Researcher: The target is the group I intron-associated PD-(D/E)XK endonuclease of Caldifermentibacillus hisashii: MANEAITKGRHAELIAITALLANGWTVMEPTAPDVYDLGITRPGSTEFRRVQVKMARLRHKDGTDWVVVNGTRNNGEYYGTDEIDYFIGVHDGVAYMFKNRGLSEYWCKPSELDERWTRLDASITNLSEAI

The starting binder is a nanobody: QVQLQESGGGLVQAGGSLRLSCAASGSISSIATMGWYRQAPGKLRELVAAITDLGLEYYADSVKGRFTISRDNAKNTVYLQMNSLKAEDTAVYYCNAVYRSGVRFYNYWGQGTQVTVSS

In silico complex, binder last:
């Protein structure tokens, strides 16, 4: 049996890869283990971005639900802004991308996810917003 | 090249059931994830369900307990069993396959199959 933590991590990575590809990113992973889970770039860009993928968790605090993404390594150290460009938090099968700010945790209300973080489930030019 | 062929869409009454199939053909070694997205008119395409090559399943909250995804790796085919269908399940359903070649990931989309749930 795969370790539950390892299985959840792989699950989150596959969701993120799927969402990134659907949003037009080129997606790669390092040949050997590295500080980032995925490397991404736009077609035709020379800009390489390093991404750490996390399964988000739901936490109840002060009568309100929060989506929480952990910004630390297993050893408790923060990811440096010079090491990781973005996090992808996977919540309820939806990948949300946001910039690494060197924090230990990132908190967002479920009602504000689309406003505060970049939702990656849109896979094409957004025709639904056309007039 | 990888090609995806959806089938099983159609018209069904609310509370009914439908089973979608998606077969992958072509150069299809190393398919990592197969799944279903849907898009209703005027809305964004959304993930419905996905299944990895390890058999890990994901479901959108709106379909949990009603939809079941399954995969036949020998046939490179994914199925979506849709039970207790509701009007809000009306959409074009797209099959998606993610495969790995070297260090890079790729995806392919089907042409879509219409599911219409009447009241």
């Amino acid at each position: 049996m795969a370790n539950e933590a390892i299985t959840k991590g792989r699950h989150a990575e596959l969701i993120a890869i799927t969402a990134l590809l659907a949003n037009g990113w080129t997606v790669m992973e390092p040949t050997a283990p590295d500080v980032y889970d995925l490397g991404i770039t736009r077609p035709g860009s020379t800009e390489f971005r390093r991404v750490q993928v996390k399964m988000a968790r739901l936490r109840h605090k002060d009568g309100t639900d929060w989506v929480v993404v952990n910004g630390t390594r297993n050893n408790g150290e923060y990811y440096g802004t010079d090491e990781i460009d973005y996090f992808i938090g996977v919540h309820d099968g939806v990948a949300y991308m946001f910039k690494n700010r060197g924090l230990s945790e990132y908190w967002c209300k479920p009602s504000e996810l689309d406003e505060r973080w970049t939702r990656l489930d849109a896979s094409i030019t957004n025709l639904s917003e056309a007039i | 090249q990888v090609q995806l062929q959806e089938s099983g869409g159609g018209l069904v009454q609310a509370g009914g059931s439908l089973r979608l199939s998606c077969a992958a053909s072509g150069s299809i070694s190393s398919i990592a994830t197969m799944g279903w997205y849907r898009q209703a008119p005027g809305k964004l395409r959304e993930l419905v369900a996905a299944i990895t090559d390890l058999g890990l399943e994901y479901y959108a909250d709106s379909v949990k307990g009603r939809f079941t995804i399954s995969r036949d790796n020998a046939k490179n085919t994914v199925y979506l069993q849709m039970n207790s269908l509701k009007a809000e399940d009306t959409a074009v359903y797209y099959c998606n396959a993610v495969y790995r070649s070297g260090v890079r990931f790729y995806n392919y989309w089907g042409q879509g199959t219409q599911v219409t749930v009447s009241s």

Where do they meet?

Modeller: Along a target helix bearing H11, L14, I15, I17, T18 and L21, a strand running through V27 and E29, and loops near G93 and S123. The nanobody's CDR2 covers the H11 end of the helix, CDR3 pairs with the strand, and the framework reaches the loops. Numbering is sequential along each chain, not an antibody scheme. All structures and outcomes here are computed rather than measured.

Researcher: What does Y58T+V98F do to the nanobody?

Modeller: It is predicted to impair binding severely. Y58 in CDR2 originally lies against target H11 and I15 and hydrogen-bonds to the G93 backbone, while V98 in CDR3 grazes the helix. Threonine may be too short or phenylalanine too bulky, but the variant cannot be placed reliably.

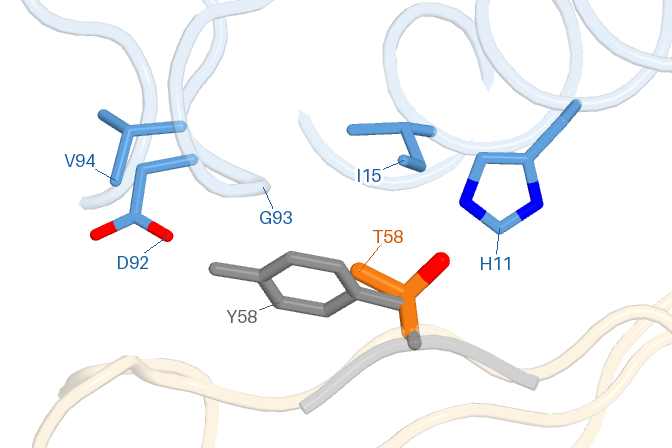
Y58T on the earlier pose, with the old side chain gray, the new one orange and target residues including H11, I15 and G93 blue. These views use one predicted model apiece and draw its polar contacts as dashes; the description keeps to bonds found in a majority of the models.

Researcher: And T33I+Y58L+V103P?

Modeller: That is predicted to be neutral. I33 in CDR1 makes fuller contact with target L14. L58 still covers target H11 and I15 but loses the hydrogen bond, and P103 preserves the backbone bond to target E29. The tyrosine hydroxyl seems dispensable, unless another mutation compensates.

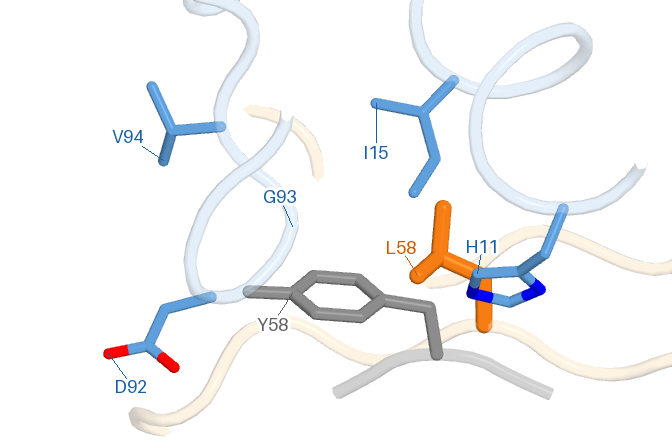
Y58L beside target H11, I15 and G93.

Researcher: What about R100H+N107M, in CDR3?

Modeller: Predicted binding is far weaker. At the start, R100 forms a salt bridge with target E29 and N107 rests on target L21. No dependable pose emerges for the variant, but histidine is shorter than arginine and mostly uncharged, so a lost bridge is a plausible cause.

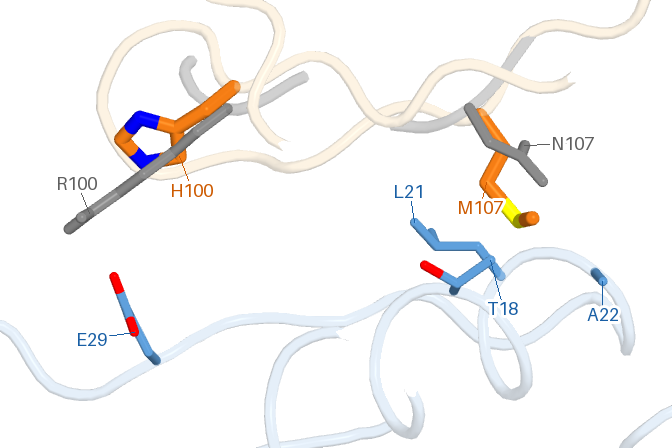
R100H+N107M overlaid on the earlier pose, near target L21 and E29.

Researcher: And R100K+N107L?

Modeller: The predicted effect is strongly positive, and this becomes the working design. Lysine keeps the salt bridge to target E29. Where asparagine meets only target L21, leucine spans T18, L21 and A22. Covering that largely nonpolar patch probably helps, though neither mutation is tested alone.

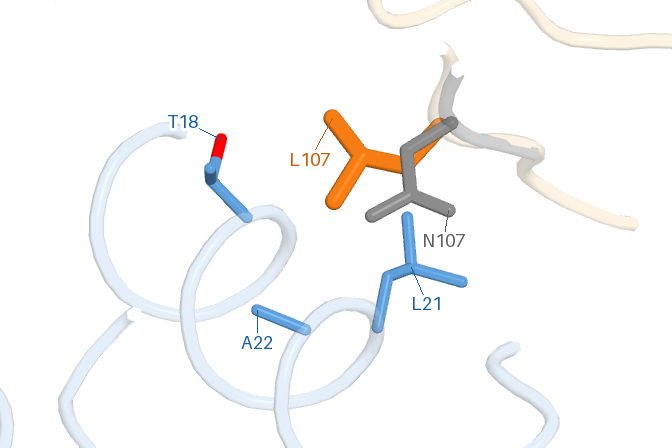
N107L with target T18, L21 and A22.

Researcher: What does adding A32V+T33S in CDR1 do?

Modeller: It is predicted to improve binding, and both mutations are carried forward. Serine settles against target L14, which threonine only brushes, while binder position 32 has no stable contact before or after. A subtle adjustment of the loop could be responsible.

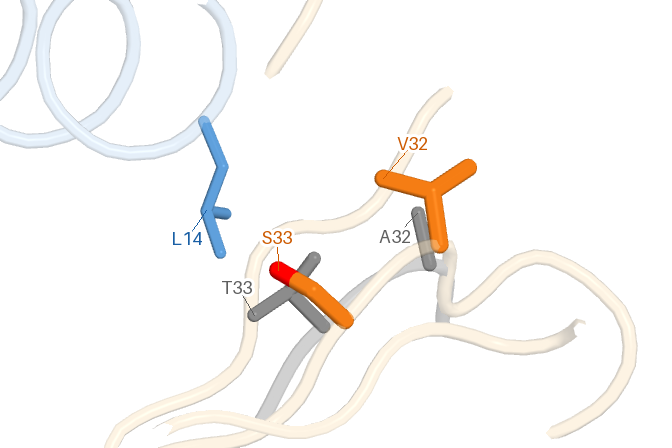
A32V+T33S with target L14.

Researcher: How does Y58Q+K100E compare?

Modeller: It is far inferior by the score, and its placement is uncertain. Glutamate puts a negative charge where lysine pairs with target E29, and glutamine removes the ring lying on target H11 and I15. Repulsion and lost packing could both contribute.

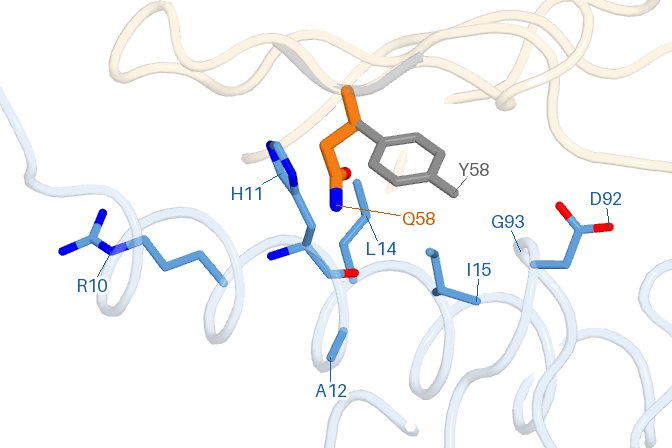
Y58Q on the earlier pose, near target H11, I15 and G93.

Researcher: What about S33V+K100N+F105L?

Modeller: This is predicted to be highly deleterious. V33 still meets target L14, but N100 hardly reaches target E29 and forms no salt bridge. L105 keeps phenylalanine's contacts with target I17, V27 and E29 but loses M28. Binder V103 also loses target M28 and its backbone bond to E29, suggesting that CDR3 loosens along the strand.

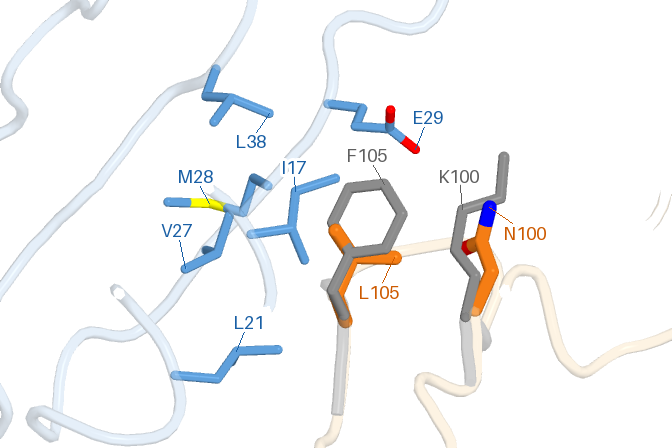
K100N+F105L with target I17, V27, M28 and E29.

Researcher: And Y58I+V98I?

Modeller: Predicted binding is much weaker. I98 sits closer against target I17, but I58 holds only target H11, losing I15, and the binder shifts. Isoleucine, like threonine, branches near the backbone, which may suit position 58 less than tyrosine or leucine does. Both such variants also alter position 98, however.

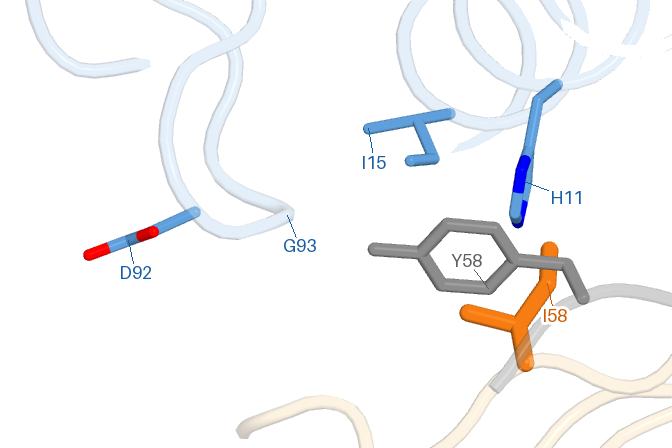
Y58I beside target H11 and I15.

Researcher: What happens with L54F+K100I+L107I?

Modeller: The predicted effect is strongly negative, with no trustworthy pose. L54 in CDR2 has no lasting contact to lose. Isoleucine at 100 cannot form the bridge to target E29, and at 107 it may fit target T18, L21 and A22 differently from leucine.

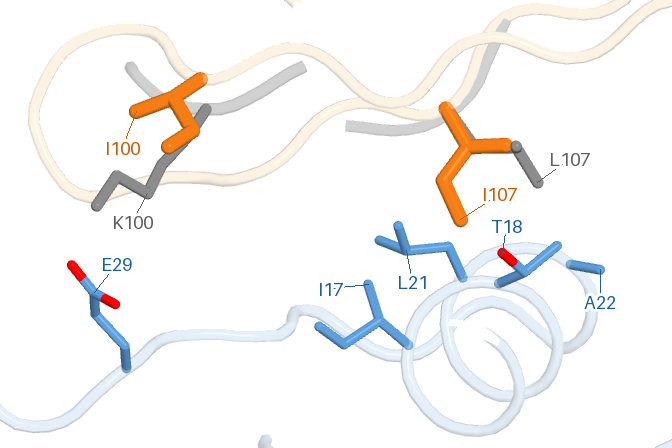
K100I+L107I on the earlier pose, with target T18, L21, A22 and E29.

Researcher: And with S33L+L54H?

Modeller: It is about level by the score, so the working design stays. Leucine contacts target L14 as serine does, and binder position 54 remains without a steady partner. Position 33 appears to accept quite different sizes.

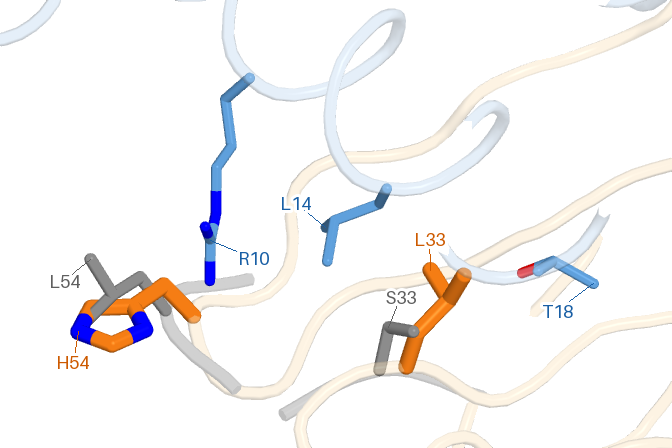
S33L+L54H near target R10, L14 and T18.

Researcher: How does L56Q+L107Y fare?

Modeller: It is predicted to impair binding greatly. Q56 in CDR2 loses leucine's contact with target R10. Y107 leaves the helix patch and merely skims target A32 and P33. The binder moves, separating framework Y37 and L44 from target A122 and D121. Tyrosine may be too large for the spot leucine occupies.

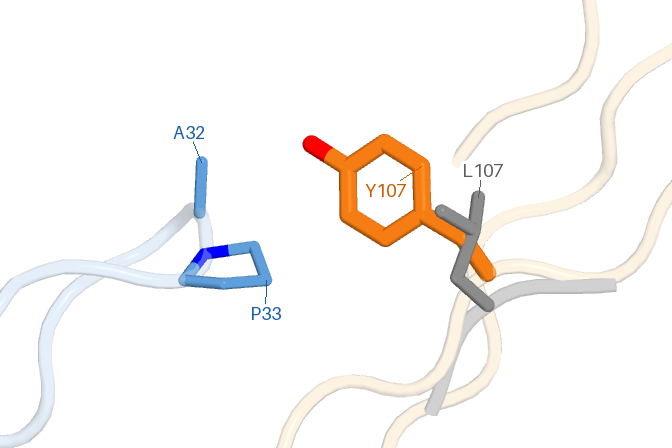
L107Y near target A32 and P33, with the old binder laid onto the new pose.

Researcher: What about K100E+F105Y+L107K?

Modeller: By the score it is far inferior, and no convincing complex emerges. Each mutation has a possible cost: an acid facing target E29, a hydroxyl near target I17 and V27, and a charge on the patch around target L21. Their shares cannot be separated.

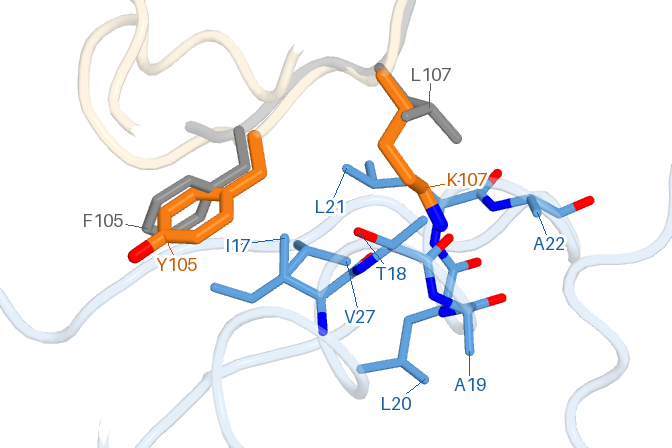
F105Y+L107K on the earlier pose, among target I17, T18, L21, A22 and V27.

Researcher: And L56G+G102R?

Modeller: Predicted binding is essentially unchanged, and neither mutation is kept. Glycine gives up leucine's contact with target R10 and only grazes T7 and H11, but binder D53 gains a salt bridge to R10, perhaps offsetting the loss. Position 102 in CDR3 has no persistent contact either way.

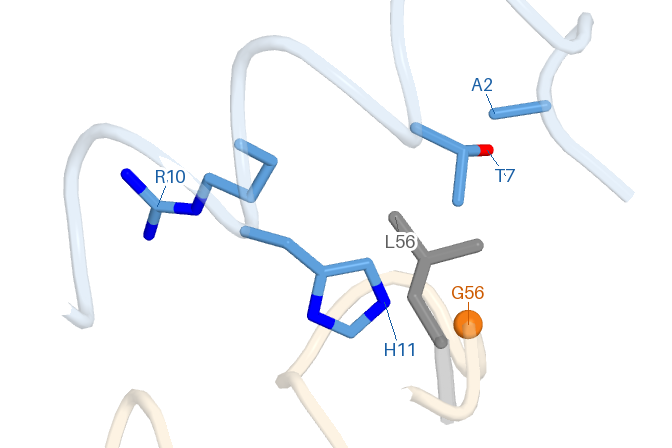
L56G with target T7, R10 and H11.

Researcher: What does F105M+Y106I do?

Modeller: It is predicted to be strongly deleterious. Methionine retains the backbone bond to target V27 and trades M28 for L21, while binder position 106 stays marginal at target L21. Binder V98 gains target L21, and K100 loses its packing against E29. The aromatic rings may brace CDR3, but these modest changes do not explain so large a drop.

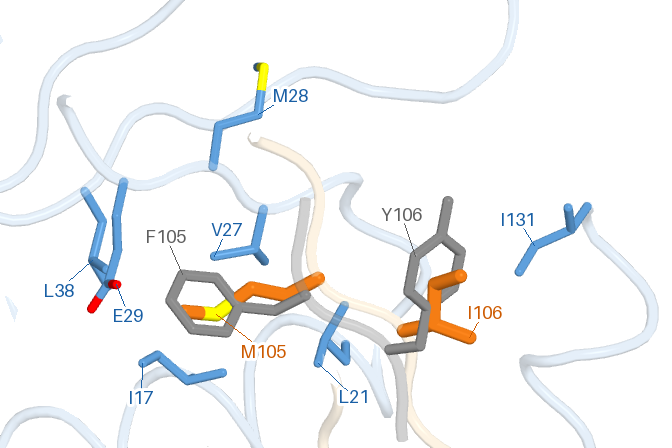
F105M+Y106I with target I17, L21, V27, M28 and E29.

Researcher: And S30G+E57P+V98L?

Modeller: This is predicted to be beneficial and becomes the working design. L98 nestles against target L14 and I17, whereas valine only brushes I17 and T18. P57 in CDR2 keeps the backbone bond to target H11, and position 30 in CDR1 still lacks a steady contact. Binder L47 gains target G93, while L56 and D61 gain backbone hydrogen bonds with target H11 and D92, respectively. Fuller helix packing and a stiffer CDR2 are both plausible reasons.

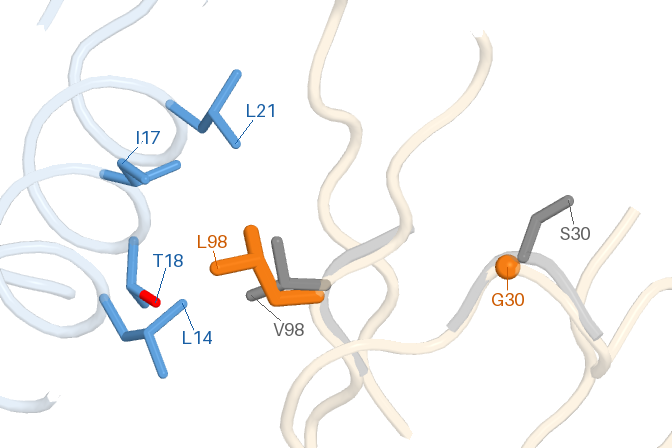
S30G+V98L with target L14, I17, T18 and L21.

Researcher: Which design is best overall?

Modeller: The one carrying S30G+A32V+T33S+E57P+V98L+R100K+N107L. Its predicted binding is far stronger than the starting nanobody's, and its interface is modelled with confidence.

Its sequence is: QVQLQESGGGLVQAGGSLRLSCAASGSISGIVSMGWYRQAPGKLRELVAAITDLGLPYYADSVKGRFTISRDNAKNTVYLQMNSLKAEDTAVYYCNALYKSGVRFYLYWGQGTQVTVSS

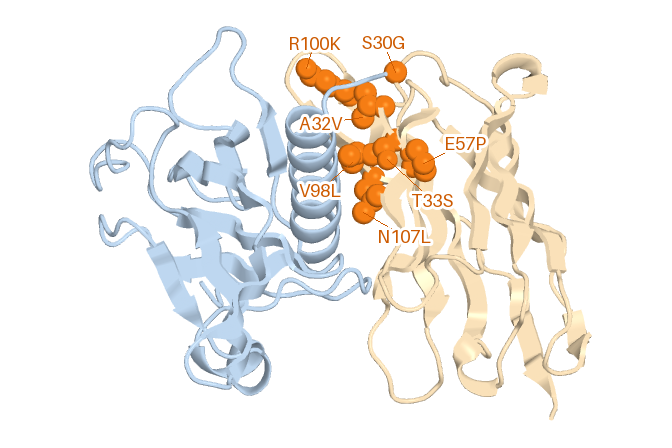
The final complex, with the target pale blue, the binder pale orange and side chains that differ from the start as orange spheres.

Researcher: What does this target want from a binder?

Modeller: The predictions favor nonpolar cover for its helix, backbone pairing with its strand, and a positive charge opposite its E29. Because the mutations come in groups, individual preferences are inferences.

In CDR3, that means lysine or arginine at 100, leucine at 98 against target L14 and I17, and leucine at 107 across target T18, L21 and A22. Phenylalanine is favored at 105, with the backbones of binder 103 and 105 bonded to target E29 and V27. In CDR2, position 58 suits tyrosine or leucine, which reach both target H11 and I15. Framework Y37, L44, R45, L47, D61 and W109 extend the interface over the target's loops. Binder positions 33, 54 and 102 look tolerant.

The predictions disfavor variants with a neutral or acidic residue at 100, threonine, isoleucine or glutamine at 58, tyrosine or lysine at 107, or leucine, methionine or tyrosine at 105. Shape seems to count alongside hydrophobicity, so one nonpolar side chain cannot be assumed to stand in for another.